Interviewer: The target is thioredoxin from the Patescibacteria group: MSLAVTSSNFSQEVLEFSGYVLVDFWANWCGPCQMLTPVIEEIEKENKVKVVKVDIDKDSQLAQKYNVNSIPTVLIFKNGQLQKNIIGFHSKQEYLSSISST

The starting nanobody, numbered sequentially along its chain, is: QVQLVESGGGLVRPGGSLRLSCAASGSSSIIDIMGWYRQAPGKQRELVARIFIYGETEYADSVKGRFTISRDNAKNAVYLQMNSLKPEDTAVYYCNAVVDGDPFRMYWGQGTQVTVSS

This is the structural model for those sequences.
Amino acid sequence: MSLAVTSSNFSQEVLEFSGYVLVDFWANWCGPCQMLTPVIEEIEKENKVKVVKVDIDKDSQLAQKYNVNSIPTVLIFKNGQLQKNIIGFHSKQEYLSSISST
Amino acid sequence: QVQLVESGGGLVRPGGSLRLSCAASGSSSIIDIMGWYRQAPGKQRELVARIFIYGETEYADSVKGRFTISRDNAKNAVYLQMNSLKPEDTAVYYCNAVVDGDPFRMYWGQGTQVTVSS
């Protein structure tokens, strides 16, 4: 069960977190976003990364700040610094590979 | 590549009406969702209304019964009829279009100011 994040707690949960954070931008009307949820939750359960979710219907301004114009989009932060921007639905291995290489 | 151009904003008195228009151009893709968001000073951008390609609509609770969204699929245009306007409706209104695909792509207009004031 991934933490929901908005502009109000993004700094605390992502920018001030030591380690990797995957930020999943999604919306209820987005089918591929729904298919990505179990993939991202499996990654979180392996305890190697923190996963947070941004519902763009509840906070579109955060998506604007990070230039998220497509969903699903996963931003990968390491120690508060943006490392990668992964656009579209991808396999678990593709996300894990990005974490390993960053 | 979708370009969105809004029009119809302006200054109106409380209780007045405005009609916002937005036309999409530059895309051969089907636009699945068109809608309107608004952002008041110091607040986050919020959904006002959206309309799906086959006519289903969603409205923010604050505008239900006062605003009506419609679209013209032949023109790739979306409209927002705003009646019974209140000072709290004052905001920049942004047109939004969502193109279905992998990924879903979202496009935004430049915004049009709506001011409700005496």

Designer: The structures are computed, not measured, and every effect I describe rests on how a predicted interface is rated.

Interviewer: Is the F104->M + M106->T variant predicted to be a poorer binder than the starting design?

Designer: Yes, far poorer. In the starting CDR3 loop, F104 rests against the target's W29, C30 and P32, while M106 touches its W29, I56, N69 and S70. Their backbones also hydrogen bond to the target's backbone at I71 and N69, respectively. The variant has no reliable pose. Losing an aromatic ring and a long nonpolar side chain could loosen this grip, but I cannot separate the two mutations.

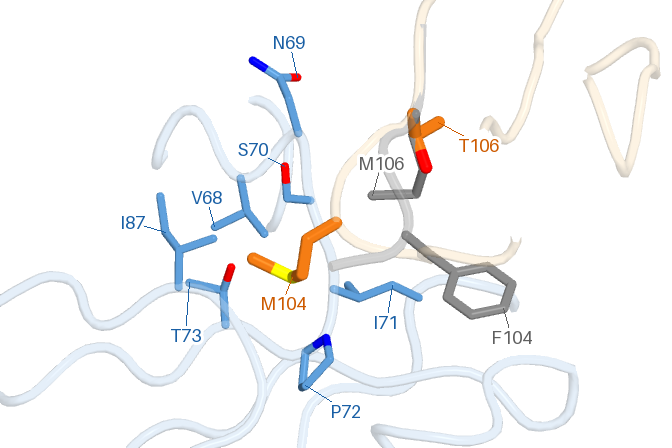
F104->M + M106->T laid onto the earlier pose near target N69, S70 and I71, with old side chains gray, new ones orange and target residues blue. These views use one predicted model apiece and draw its polar contacts as dashes; a bond that most other predictions lack is treated as absent in the text.

Interviewer: Give a verdict on V98->L + G101->D: tighter, looser or the same?

Designer: Much looser, by prediction. Both sit in CDR3, where V98 contacts the target's W29 and G101 just grazes its P32. No trustworthy complex emerges afterward. Leucine may crowd the tryptophan, or the loop may need glycine's freedom to bend, and either could be responsible.

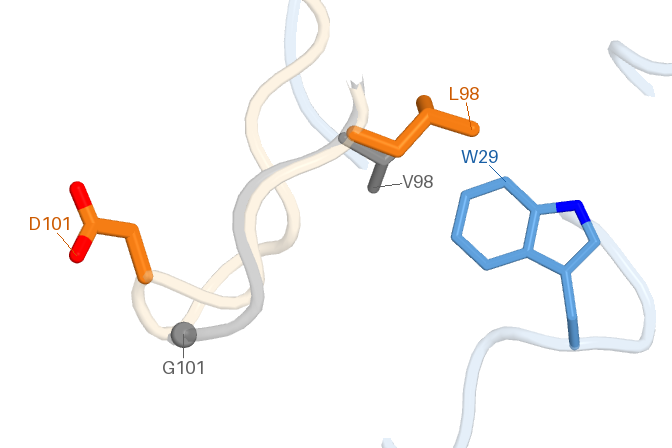
V98->L + G101->D, with target W29.

Interviewer: In short, what is the expected effect of R50->W + F104->V?

Designer: It is expected to diminish binding greatly. R50, in CDR2, forms a salt bridge with the target's D57, and tryptophan has no charge to replace it. Valine at 104 also offers much less surface than phenylalanine to the target's W29, C30 and P32. The variant's placement is uncertain, and the blame cannot be divided.

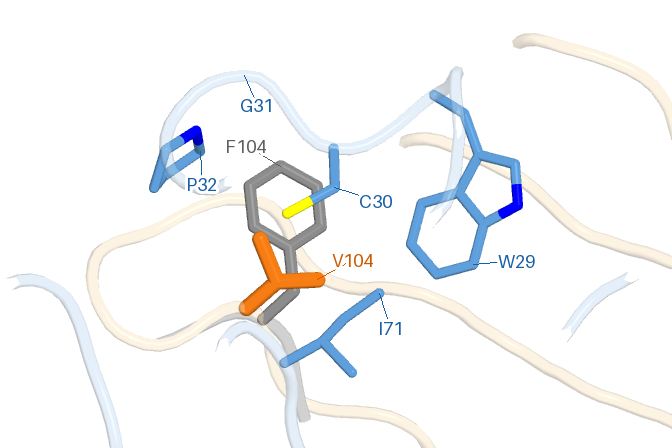
F104->V beside target W29, C30, P32 and I71.

Interviewer: Does R50->T alone bind less or more avidly in the prediction?

Designer: Far less avidly, with no dependable pose. Threonine is short and neutral, so it cannot reproduce arginine's salt bridge to the target's D57. Since nothing else is mutated, I infer that this charge pair helps hold the nanobody in place.

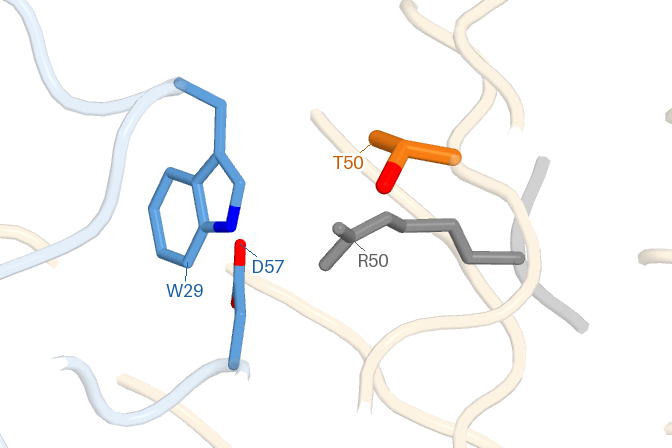
R50->T with target W29 and D57.

Interviewer: After R50->I, does predicted binding go down?

Designer: Yes, sharply, and again the complex is poorly defined. Isoleucine is nonpolar and offers the target's D57 neither a charge nor a side-chain hydrogen bond. Polar and greasy replacements fare alike, which points to arginine's charge and reach. The starting design remains the incumbent.

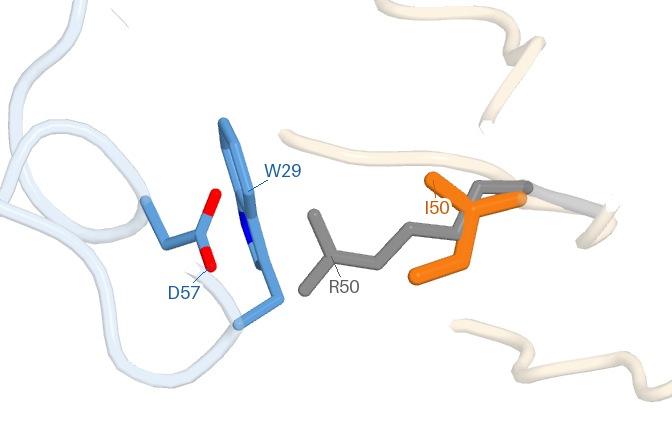
R50->I laid onto the earlier pose, with target W29 and D57.

Interviewer: Is D32->Y + M106->F modelled as a poorer binder than the incumbent?

Designer: No, as a far better one. The binder's D32, in CDR1, has no lasting contact, whereas tyrosine there lies against the target's W29. F106 keeps methionine's contacts with target W29, I56 and N69, including the backbone hydrogen bond, and trades S70 for the nonpolar I71. The binder's unchanged F52 now meets W29 too.

Interviewer: Why would that suit this surface?

Designer: Tryptophan presents a broad, flat ring, and surrounding it with other aromatic rings probably shields more of it from water. I cannot credit either mutation alone. Both are carried forward in the new incumbent.

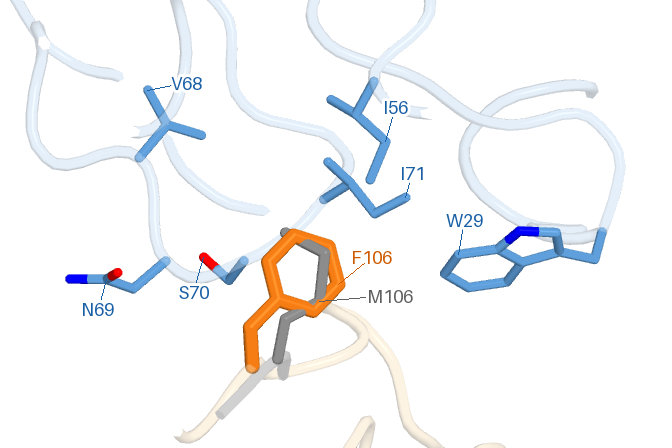
M106->F among target W29, I56, N69 and I71.

Interviewer: Your verdict on D102->N: tighter, looser or the same?

Designer: Tighter, in the prediction. D102, in CDR3, already touches the target's P32 and hydrogen bonds to the backbone of its F89. Asparagine keeps both interactions and also settles against G88 and F89. It is nearly the same shape as aspartate but uncharged, so it plausibly tucks into this largely nonpolar spot more easily. N102 joins the incumbent.

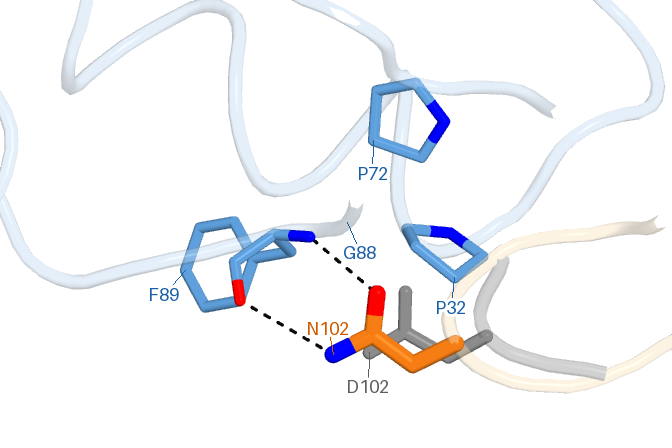
D102->N near target P32, G88 and F89.

Interviewer: Briefly, what should we expect from E56->K?

Designer: Essentially no effect on predicted binding. Neither glutamate nor lysine at this CDR2 position keeps in contact with the target, so the charge reversal has no evident partner to attract or repel. The incumbent keeps E56.

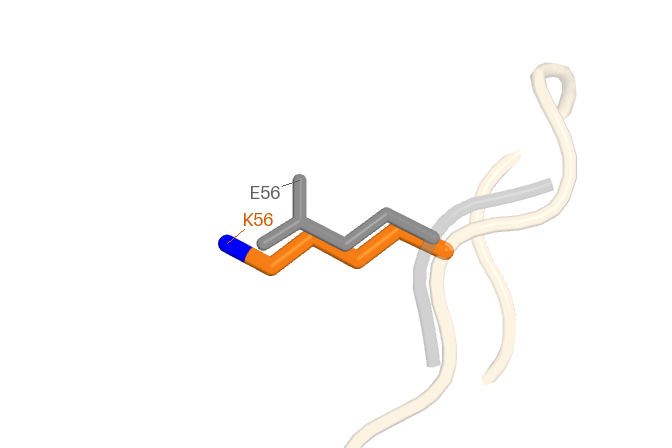
E56->K, with no target residue close enough to draw.

Interviewer: Would R50->V + P103->G bind less or more avidly than the incumbent?

Designer: Far less avidly, as modelled, and without a credible pose. Valine cannot make the salt bridge to the target's D57. P103, in CDR3, nestles against the target's S70, I71, I87 and G88, and glycine gives up both that ring and its stiffness. Other replacements of R50 are very damaging alone, so this trial cannot tell us how much the proline matters.

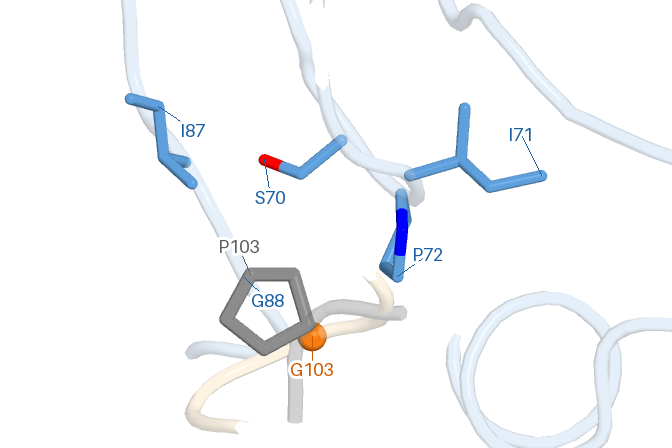
P103->G with target S70, I71, I87 and G88.

Interviewer: After F104->K, does computed binding go down?

Designer: Yes, a long way. Lysine retains the backbone hydrogen bond to the target's I71 and still touches its W29 and C30, but loses P32. A flexible, charged chain is probably a poor substitute for a flat ring on this hydrophobic patch, and the backbone bond does not make up for it.

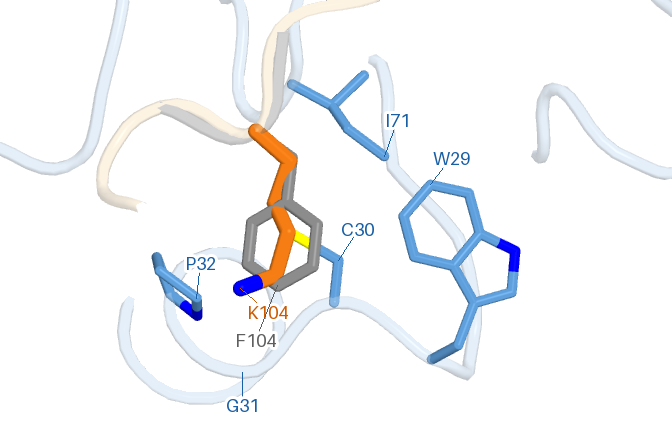
F104->K beside target W29, C30, P32 and I71.

Interviewer: Is S29->G + D100->R predicted to be a poorer binder?

Designer: No, a roughly equivalent one. The binder's position 29 is in CDR1 and 100 is in CDR3, but neither engages the target consistently before or after. Even a binding loop can contain positions that seem to contribute little. Neither mutation is kept.

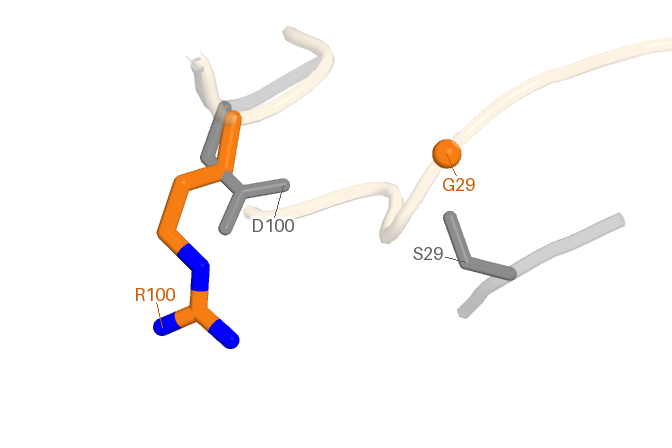
S29->G + D100->R, with the old binder laid onto the new pose and no target residue near enough to draw.

Interviewer: And the verdict on F104->E: tighter, looser or the same?

Designer: Much looser, the prediction says. Glutamate still touches the target's W29, C30 and P32 and keeps the backbone bond to I71. The binder even gains a contact from R105 to target S70 and a backbone hydrogen bond between R45 and target S60. Those contacts do not explain the drop. My inference is that burying either charge here is costly, and that the nonpolar ring matters more than merely touching the same neighbors.

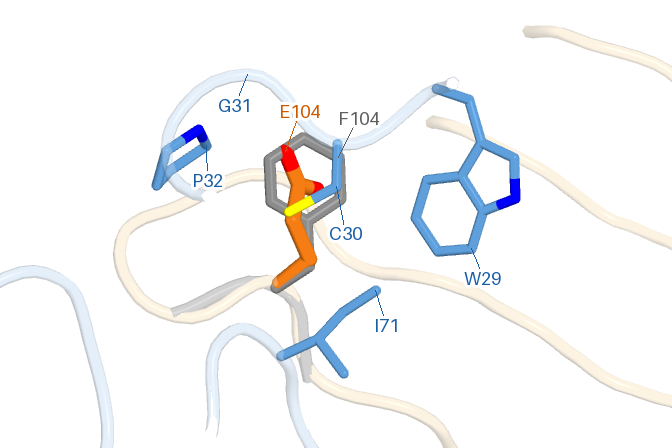
F104->E beside target W29, C30, P32 and I71.

Interviewer: What is the short answer on G101->L?

Designer: It is expected to weaken binding greatly. Glycine only brushes the target's P32, and leucine makes no stable contact. The telling change is next door, where the binder's N102 loses its hold on target G88 and F89, hydrogen bond included. Glycine may permit a turn that positions N102. That would also fit the earlier result with aspartate at 101, though that variant has a second mutation.

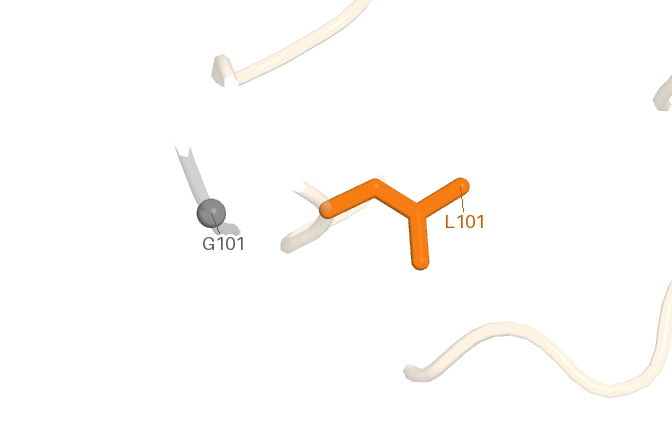
G101->L, with no target residue close enough to draw.

Interviewer: Does R105->F + F106->Y bind less or more avidly than the incumbent?

Designer: Less avidly, by prediction. R105, in CDR3, skims the target's N69 and S70, and phenylalanine makes fuller contact with S70. Y106 keeps the contacts with target W29, I56, N69 and I71, along with the backbone bond. So the contacts leave the decline unexplained. Tyrosine's hydroxyl might sit awkwardly among nonpolar neighbors, but the change at 105 could equally be the cause.

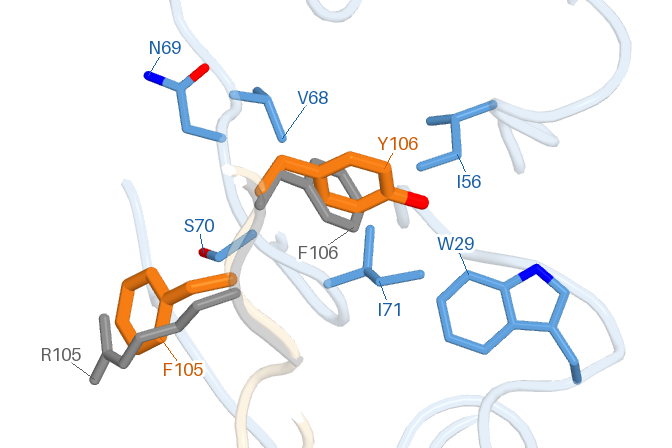
R105->F + F106->Y with target W29, I56, N69, S70 and I71.

Interviewer: After F52->H, does modelled binding go down?

Designer: Yes, it does. Histidine at this CDR2 position still meets the target's W29, while the binder's N102 loses contact with target P32. The smaller, more polar ring probably covers the tryptophan less well than phenylalanine does, though why N102 is affected is unclear.

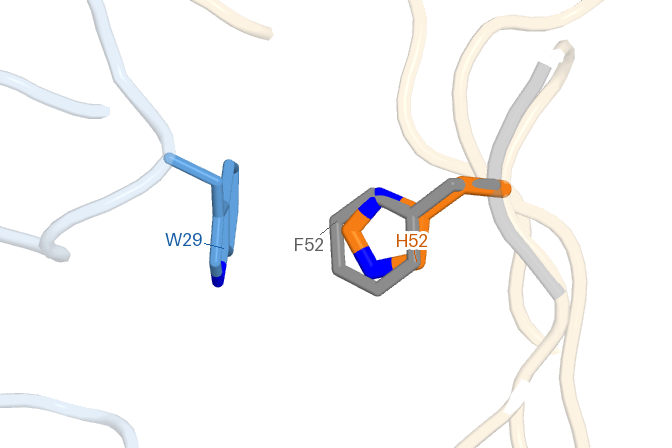
F52->H with target W29.

Interviewer: Is N102->S predicted to be a poorer binder than the incumbent?

Designer: Yes, much poorer. Serine holds none of asparagine's contacts with the target's P32, G88 and F89, and the hydrogen bond to the F89 backbone disappears. The binder's neighboring P103 also comes away from target I71 and G88. Serine is presumably too short to secure this stretch of the loop.

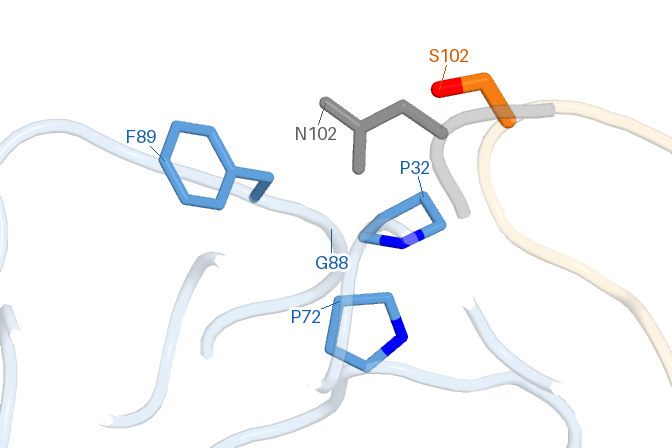
N102->S near target P32, G88 and F89.

Interviewer: Give a verdict on Y32->T + F52->L: tighter, looser or the same?

Designer: Far looser, as computed. The binder's Y32 and F52 both lean on the target's W29, and neither replacement maintains that contact. This supports the idea that the tryptophan favors broad aromatic neighbors, although the share of each mutation is unknown.

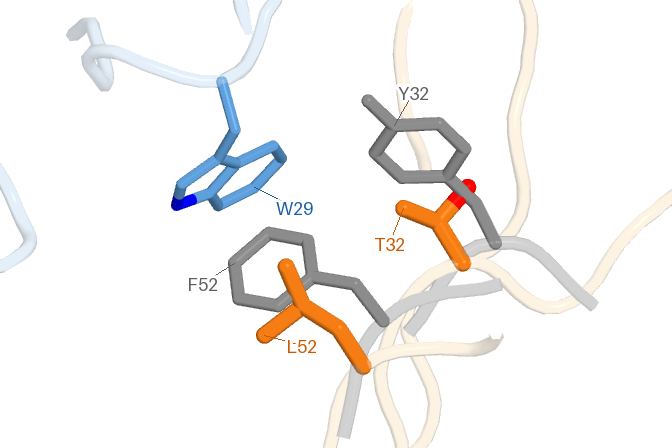
Y32->T + F52->L with target W29.

Interviewer: In brief, what is the expected effect of N102->E?

Designer: It is expected to diminish binding, though less than serine. Glutamate still touches the target's P32 but loses G88, F89 and the hydrogen bond. In the binder, P103 also loses target G88, and F104 loses target P32. Aspartate makes that hydrogen bond despite its charge, so glutamate's extra length is a likely part of the problem.

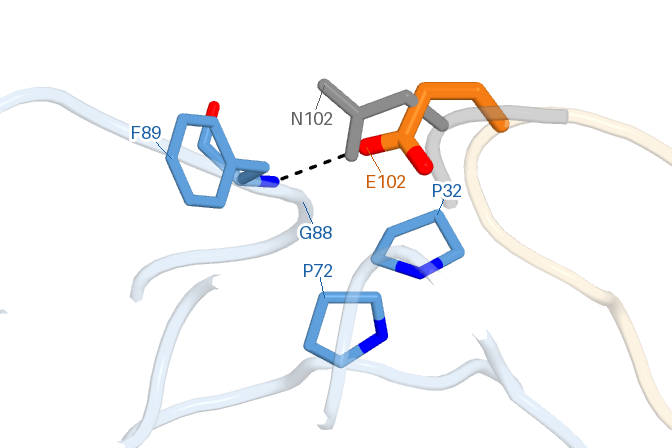
N102->E near target P32, G88 and F89.

Interviewer: Which design comes out best overall?

Designer: The one carrying D32->Y + D102->N + M106->F. It is predicted to bind far better than the start, and its modelled interface is confident. Its sequence is: QVQLVESGGGLVRPGGSLRLSCAASGSSSIIYIMGWYRQAPGKQRELVARIFIYGETEYADSVKGRFTISRDNAKNAVYLQMNSLKPEDTAVYYCNAVVDGNPFRFYWGQGTQVTVSS

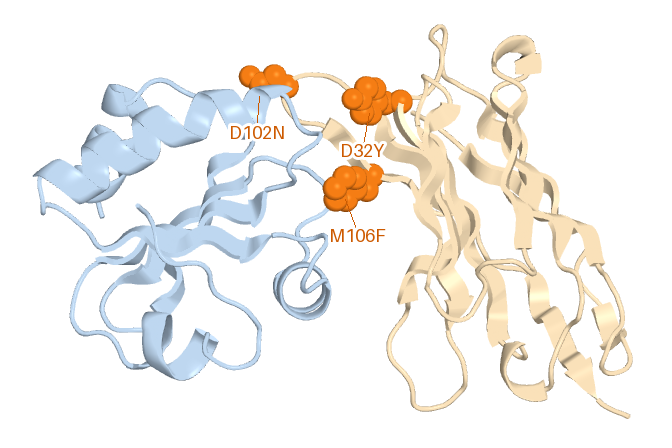
The whole final complex, with the target pale blue, the binder pale orange and side chains that differ from the start as orange spheres.

Interviewer: What does this target want from a binder?

Designer: The predictions favor a hydrophobic, largely aromatic surround for the target's W29, supplied by the binder's Y32, I33, F52, V98, F104 and F106. F104 also covers target C30 and P32, while F106 reaches I56 and I71, and their backbones hydrogen bond to I71 and N69. The binder's P103 lies against target S70, I71, I87 and G88, though its contribution is never isolated.

Two polar positions appear to need particular side chains: arginine at binder 50 for the target's D57, and asparagine at 102 for the F89 backbone, with glycine at 101 probably shaping the approach. The framework's Q44 adds a hydrogen bond to target Q61, but its importance is untested.

The predictions argue against replacing R50, putting a charge at 104, adding bulk at 101, shortening or lengthening 102, and shrinking the rings around the target's W29. Binder positions 29, 56 and 100 look tolerant of the changes tried, with no predicted gain.